# Nanobody Variants Against an HK97 gp10 Family Phage Protein

Target, an HK97 gp10 family phage protein from Mycobacteriales: MASVTITVDSAQVRKMLEIAPERVRTRLNRVLNIVAVETQREMRIKAQVGVSGDLRQSIKQEVTGTTAIIGPTAKYAEAVENGSRPHWTSVKPDTSLYKWAKAKGISPYAVQRSIAYKGTKAHPFVAPTVTLMEPRIQRRFDTEIDKLTEELMNG

Starting nanobody, numbered sequentially along its chain: EVQLQASGGGLVQAGGSLRLSCAASGRTSSIYLMAWFRQAPGKEREFVTAISRSGDYISYTDSVKGRFTISRDNAKNTVYLEMNSLKPEDTAVYYCATKPSSILIMIPFERLYNYWGQGTQVTVSS

Co-folded model of the target and the binder:
């Protein structure tokens, strides 16, 4: 699992949801859509190095209510992010490994043997995205929560 | 300044059940996201499940969906992991961890959690 989940879970937000649920949900959803797009963009940029174009293009974002999920949909994404230990793999033509090897101009069988003896090296693209985006996301939510707090106290 | 204490591990036969607890102490007002990770012998530590402070957001790794249930009791500052239909593959040291931010980002990545408990051993025999 190599996806990023963004949501806000605070006592202040819960209290505001009791007072003005639709206004709060609408405002938080707006911020979530902005940060989801930004996070997806940054993740794709960081995935330009050391990962396949298929994996990079599989990076999607989805916002549902007050939750956003951003990340690659390819099953092998976790192994790319974290690397893997030595193990045997399939190199049949319909596998992600075969397609990746062909895209790189490398023998699928040579890649299979390398993974069997050495495993795979990590090529992080999700974790660096979070490191970059977390303070930006926090600032955007803090700003919006402050505005909402002022509006609800005044109105 | 947060201390986490995981407990409830043990030996159980395949198909059995266990309930793990993770009690938090110290600066518990800053605890938002609580998670369980596990590490099998010779393997990397892997994400199992996480729960937000409100309980409204819960995430499970695919291999435990439908079998494990995470819950929390904020009055006791304790998170529970109910493990059912246990398999030998679930054998591992289980760790609880927390991230104090109210923004829940990168839940499955262990390096983004700030505080960790000592592990509790779960052994599932065939």

All structures and binding effects described here come from computational prediction, not from experiments.

## Variant 1

Problem: How does the starting nanobody, the initial baseline, respond to p.Ser52Tyr in CDR2 with p.Lys99Asn and p.Phe109Tyr in CDR3?

Solution: The variant comes out behind in the prediction. Neither it nor the baseline docks reliably, so contacts cannot explain the loss.

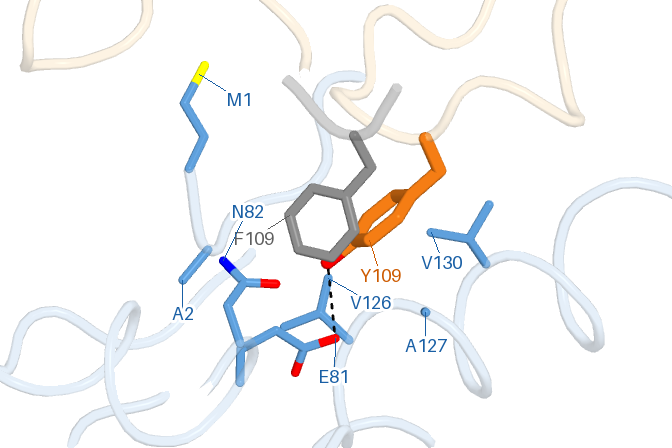
The p.Phe109Tyr site with target Glu81, Val126 and Val130; close-ups show old side chains in gray, new ones in orange and target residues in blue. Only one of the repeated predictions is pictured each time, with dashes for its possible hydrogen bonds; the discussion ignores those that don't recur across predictions.

## Variant 2

Problem: What does p.Ile107Tyr in CDR3 do alone?

Solution: Predicted binding is about level. The added aromatic ring and hydroxyl leave the nanobody's placement uncertain, and the baseline stays.

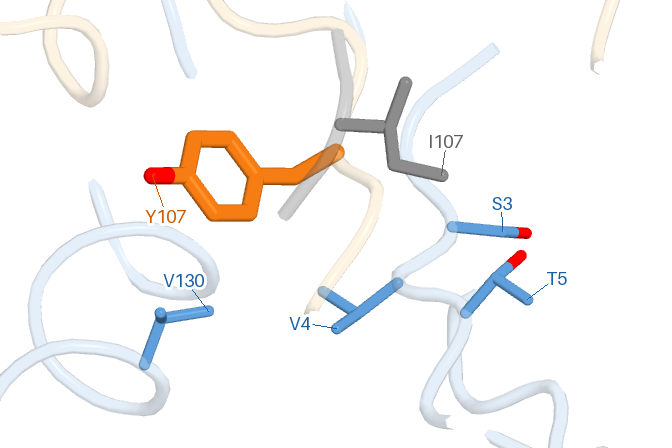
The p.Ile107Tyr site with target Ser3, Val4, Thr5 and Val130.

## Variant 3

Problem: What follows from p.Tyr32Asn in CDR1 with p.Phe109Leu?

Solution: The variant ties with the baseline in silico. A pose does emerge, with Asn32 grazing target Asp9 and Leu109 against target Glu81 and Val126, but neither substitution is kept.

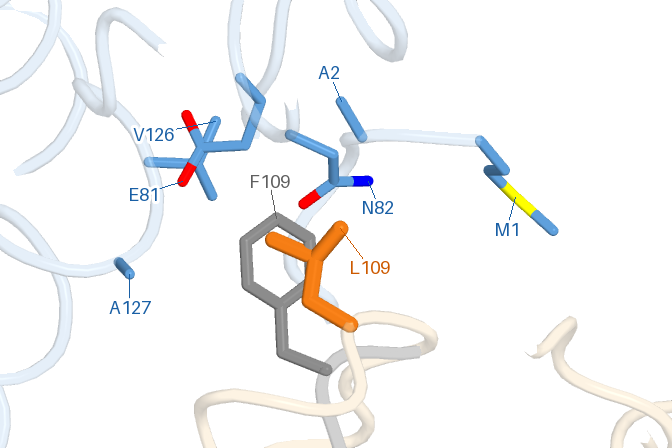
The p.Phe109Leu site with target Glu81, Val126 and Ala127.

## Variant 4

Problem: How does p.Tyr32Val fare?

Solution: The prediction is essentially unchanged. Trading this CDR1 ring for a small hydrophobic group yields no dependable pose, and the baseline stands.

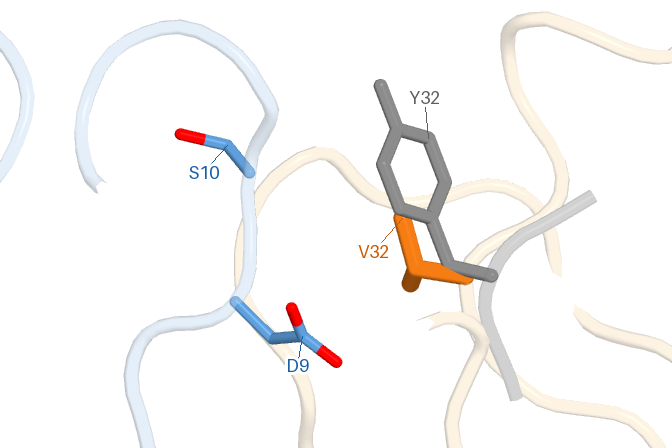
The p.Tyr32Val site with target Asp9 and Ser10.

## Variant 5

Problem: What happens when p.Met106Asp accompanies p.Ile107Tyr in CDR3?

Solution: Expected binding is again much the same. With an acid beside the tyrosine, docking remains unresolved, so the pair is dropped.

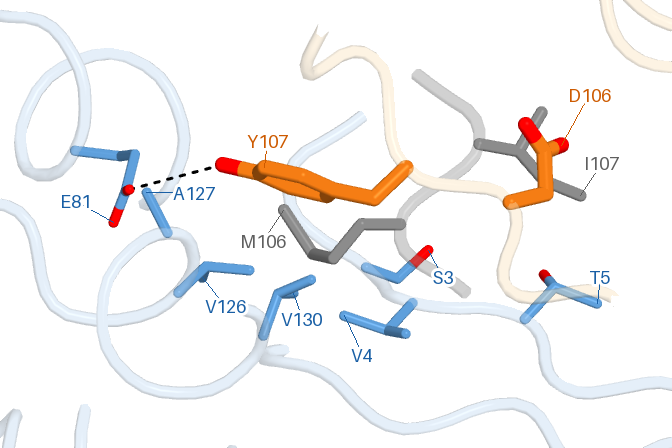
The p.Met106Asp and p.Ile107Tyr sites with target Val4, Thr5, Glu81 and Val130.

## Variant 6

Problem: What results from p.Arg53Asn in CDR2 with p.Met106Lys?

Solution: This is a poorer predicted binder. A positive charge leaves CDR2 and another enters CDR3, but without a trustworthy pose the cause is unclear.

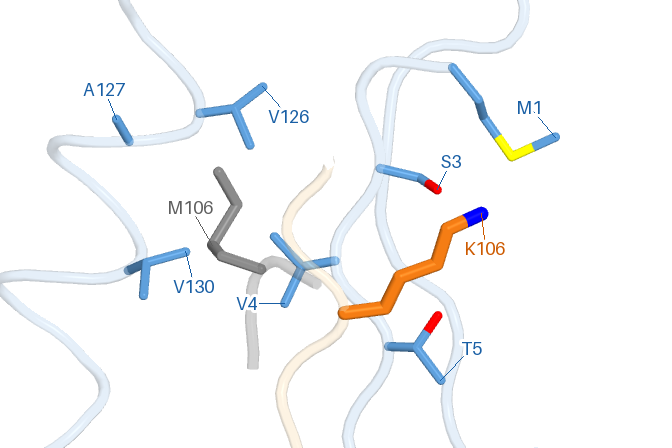
The p.Met106Lys site with target Ser3, Val4 and Thr5.

## Variant 7

Problem: How do p.Ser102Asn, p.Ile107Tyr and p.Phe109Leu perform together in CDR3?

Solution: The variant comes out far ahead in the prediction and becomes the baseline. A defined pose appears, in which Asn102 pairs backbone to backbone with target Asp9, hydrogen-bonds to Ser10 and rests against Val13 and Ile145. Tyr107 lies between the target's N-terminal Ser3 and Val4 and its helical Val126, Ala127 and Val130, and hydrogen-bonds to target Glu81. Leu109 also covers target Val130.

Tyr107 alone changes little, as does Leu109 in Variant 3, so the gain probably needs Asn102 or the combination.

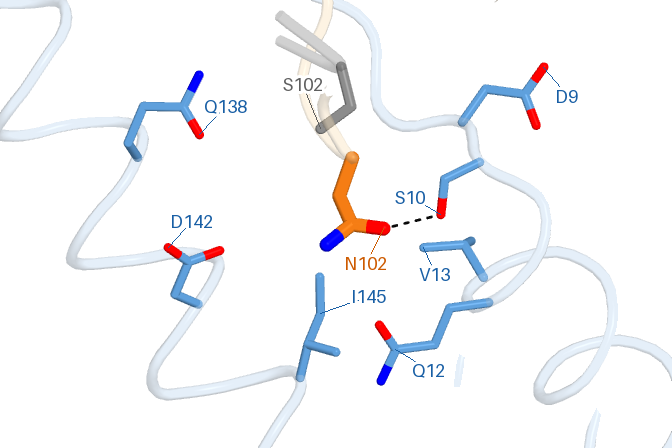
The p.Ser102Asn site with target Asp9, Ser10, Val13 and Ile145.

## Variant 8

Problem: What is the effect of p.Tyr107Arg on this baseline?

Solution: A much weaker binder is expected. The reliable pose disappears, along with tyrosine's packing and its bond to target Glu81. A flexible, charged side chain probably suits the largely nonpolar patch around target Val4, Val126 and Val130 poorly.

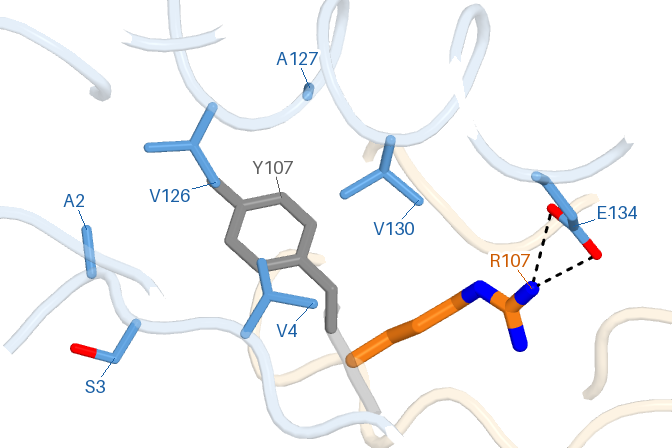
The p.Tyr107Arg site with target Val4, Val126, Ala127 and Val130.

## Variant 9

Problem: What do p.Ser101Ile, p.Leu104Pro and p.Leu109Phe do in CDR3?

Solution: They underperform badly in silico, and docking becomes uncertain. In the baseline, Ser101 hydrogen-bonds to target Gln138, Leu104 pairs with the backbone of target Thr7, and Leu109 contacts target Val130. Isoleucine has no hydroxyl and proline no backbone NH, so either could break a bond, though no substitution is tested separately.

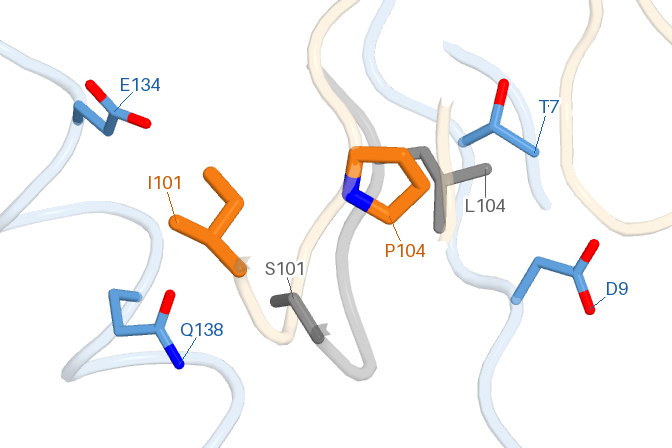
The p.Ser101Ile and p.Leu104Pro sites with target Thr7, Asp9, Glu134 and Gln138.

## Variant 10

Problem: How does p.Asn102Trp fare with p.Leu112Arg, also in CDR3?

Solution: Predicted binding falls far behind, with no settled pose. Tryptophan may be too bulky for asparagine's place beside target Asp9 and Ser10, while arginine brings charge where leucine covers target Val130 and Glu134. Either could be responsible.

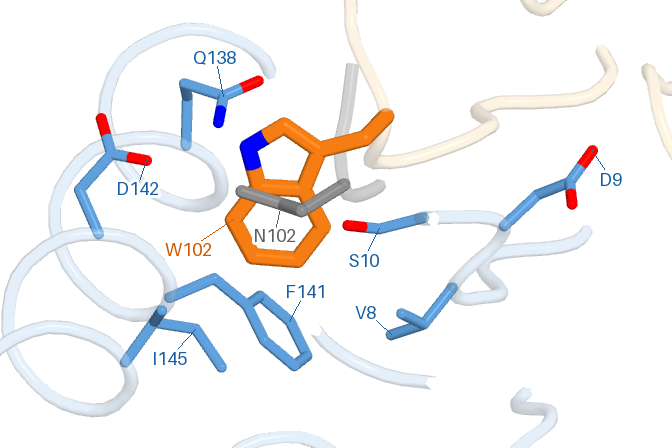
The p.Asn102Trp site with target Asp9, Ser10, Phe141 and Ile145.

## Variant 11

Problem: What comes of p.Ser59Asn in CDR2 with p.Leu112Gln?

Solution: The result is a far poorer predicted binder. Asn59 meets target Met1 more fully than serine does, and nanobody Arg53 gains a backbone hydrogen bond with target Asp9. However, Gln112 only skims target Val130 and Glu134, and Tyr107 loses target Ser3. Reduced hydrophobic cover at 112 is a plausible cause, consistent with Variant 10.

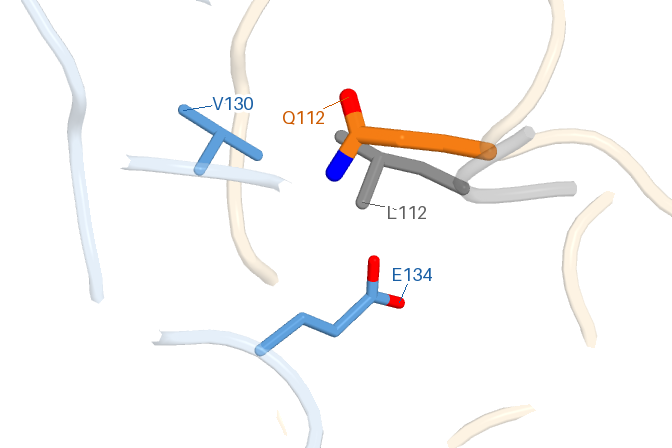
The p.Leu112Gln site with target Val130 and Glu134.

## Variant 12

Problem: How does CDR3 respond to p.Ile103Thr, p.Ile105Phe and p.Leu112Ile?

Solution: The variant underperforms by a wide margin in silico and has no dependable placement. Baseline Ile103 sits against target Val8 and Phe141, Ile105 against target Glu134 and Ile137, and Leu112 against target Val130 and Glu134. Changing polarity, bulk and branching together probably spoils this fit, with individual shares unknown.

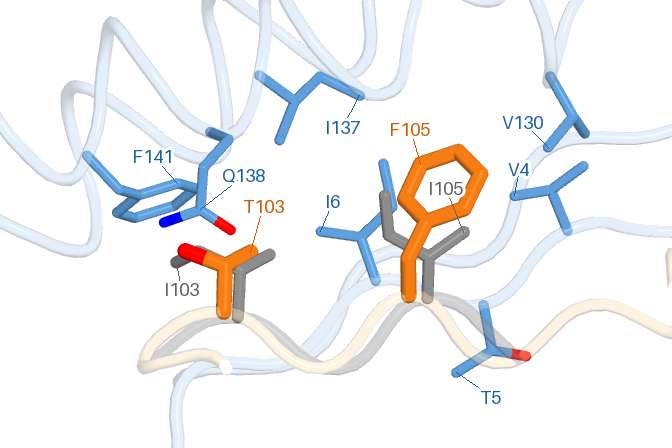
The p.Ile103Thr and p.Ile105Phe sites with target Ile6, Ile137 and Phe141.

## Variant 13

Problem: What does p.Tyr32Asn do when paired with p.Asp56Glu in CDR2?

Solution: The pair comes out ahead in the prediction and joins the baseline. Tyr32 only brushes target Asp9, whereas the compact amide of Asn32 hydrogen-bonds to both its backbone and its side chain. Position 56 has no lasting target contact with either acid, so Asn32 is the likelier contributor, although it is not isolated. Its different showing in Variant 3 suggests that it depends on the revised CDR3.

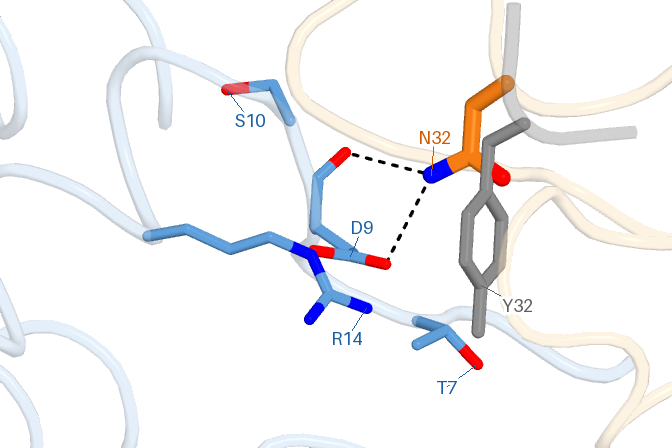
The p.Tyr32Asn site with target Thr7, Asp9 and Ser10.

## Variant 14

Problem: What follows from p.Tyr57His in CDR2 with p.Met106Asn and p.Tyr107Ile?

Solution: This variant is expected to be a far weaker binder. His57 keeps target Thr7 and reaches Asp9, but loses tyrosine's packing and hydrogen bond with target Thr67. Asn106 preserves the backbone bond to target Thr5 and adds contact with Val4. Ile107 holds none of tyrosine's contacts steadily, and nanobody Glu56 approaches the like-charged target Asp9. The two lost tyrosines are plausible causes, but their effects cannot be separated.

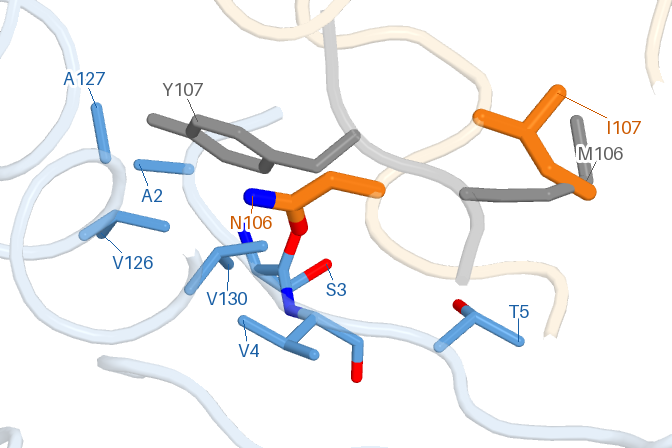
The p.Met106Asn and p.Tyr107Ile sites with target Val4, Thr5, Val126 and Val130.

## Variant 15

Problem: How does p.Pro108Ser in CDR3 compare with the baseline?

Solution: It trails far behind in the prediction. Both residues make only glancing contact with target Met1, so direct contacts do not explain this. Elsewhere, nanobody Ser52 and Ser54 gain bonds to target Asp9 while Asn32 loses one, and packing lapses between Tyr57 and target Thr67 and between Asn102 and target Ile145. Proline's rigidity may hold CDR3 in a useful shape.

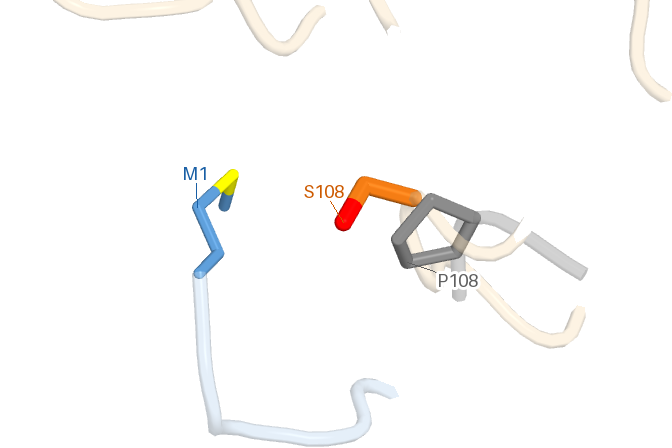
The p.Pro108Ser site with target Met1.

## Variant 16

Problem: What is the effect of p.Tyr107Trp?

Solution: Tryptophan makes a much poorer predicted binder. It covers tyrosine's patch and adds target Ala2, but touches target Glu81 without hydrogen-bonding to it. Nanobody Ile105 also loses target Ile137. The larger ring may displace the neighboring loop, so aromatic character alone seems insufficient.

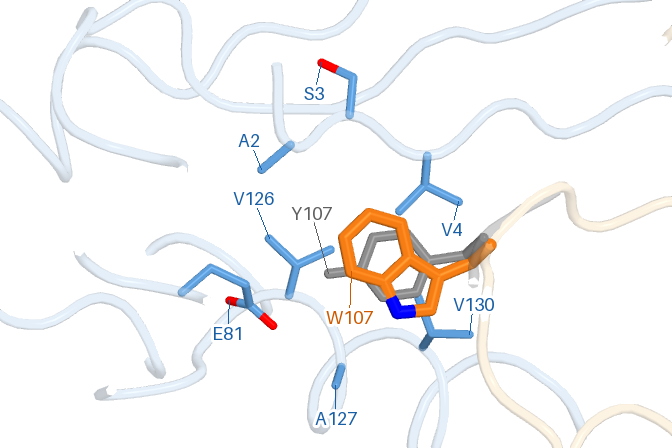
The p.Tyr107Trp site with target Ala2, Val4, Glu81 and Val130.

## Variant 17

Problem: What happens with p.Ser101Asn and p.Tyr107Ser?

Solution: The pair underperforms heavily in silico. Asn101 hydrogen-bonds to target Glu134 instead of Gln138. Ser107 bonds to the backbone of target Ser3 and touches Val4, but loses Glu81 and the helix around Val130. The pose shifts, breaking the bonds from Asn32 to target Asp9 and from Tyr57 to target Thr67. Serine is probably too small to span the site, though Asn101 may share responsibility.

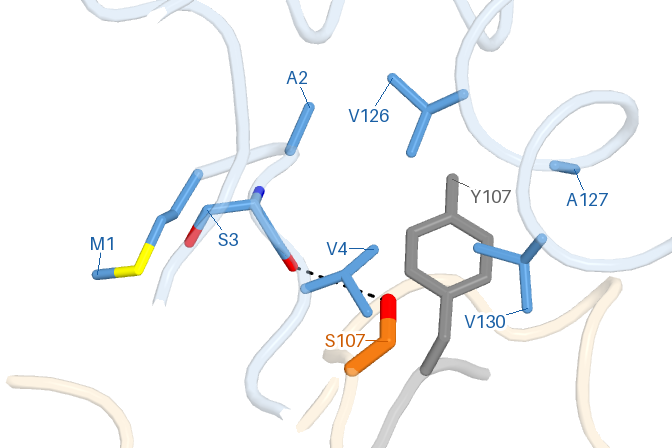
The p.Tyr107Ser site with target Ser3, Val4, Val126 and Val130.

## Variant 18

Problem: How does p.Leu104Asp in CDR3 fare?

Solution: It outperforms the baseline in silico and is kept. Aspartate gives up leucine's packing against target Thr7 but retains the backbone hydrogen bond, which proline may disrupt in Variant 9. Nanobody Arg53 now lies along target Asp9, Ser10 and Ala11, while Tyr57 leaves target Thr7 and Asn32 loses its bond to the Asp9 side chain. The backbone seems to matter more here than hydrophobic bulk, and the gain may come indirectly through Arg53.

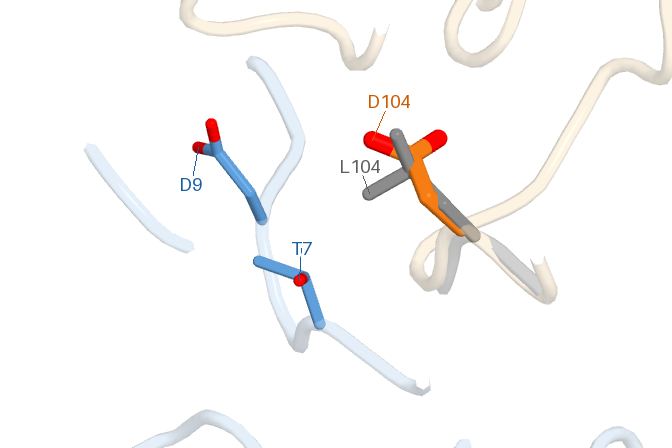
The p.Leu104Asp site with target Thr7 and Asp9.

## What the predictions favor

Variant 18 is the best design overall, with a confidently modelled interface and far better predicted binding than the start. It carries p.Tyr32Asn, p.Asp56Glu, p.Ser102Asn, p.Leu104Asp, p.Ile107Tyr and p.Phe109Leu.

Final sequence: EVQLQASGGGLVQAGGSLRLSCAASGRTSSINLMAWFRQAPGKEREFVTAISRSGEYISYTDSVKGRFTISRDNAKNTVYLEMNSLKPEDTAVYYCATKPSNIDIMYPLERLYNYWGQGTQVTVSS

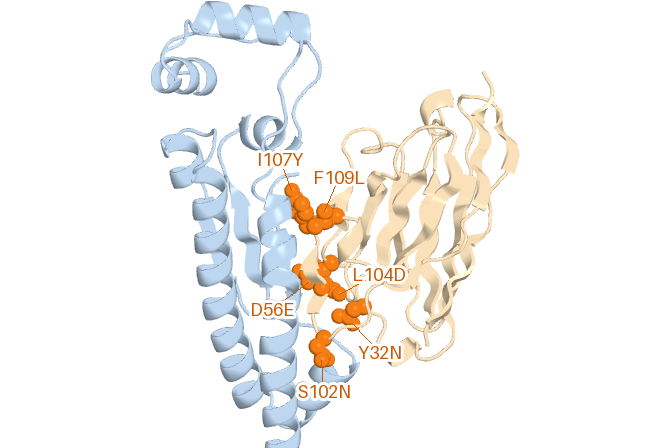
The final complex, with the target in pale blue, the nanobody in pale orange and side chains that differ from the start as orange spheres.

The predictions favor a CDR3 that runs along the target's N-terminal strand, with the backbones of Asn102, Asp104 and Met106 bonding to target Asp9, Thr7 and Thr5. Aliphatic side chains cover the neighboring surface: Ile103 at target Val8, Ile137 and Phe141, Ile105 at target Ile137, and Leu109 and Leu112 at target Val130.

Tyrosine is the preferred residue tried at 107, bridging target Val4 and the helix around Val130. Its bond to target Glu81 is absent from the final model, so shape may matter more than that bond. Pro108 appears to support the loop.

Polar side chains suit the edges. Asn32 bonds to the backbone of target Asp9, Asn102 to target Ser10 and Asp142, Ser101 to target Gln138 and Tyr57 to target Thr67, while Lys99 forms a salt bridge with target Glu134.

The clearest things to avoid are arginine or tryptophan at 107 and serine at 108. On evidence from combined substitutions only, the predictions also disfavor smaller residues at 107, proline at 104, tryptophan at 102, polar residues at 112 and reshaping the isoleucines at 103 and 105.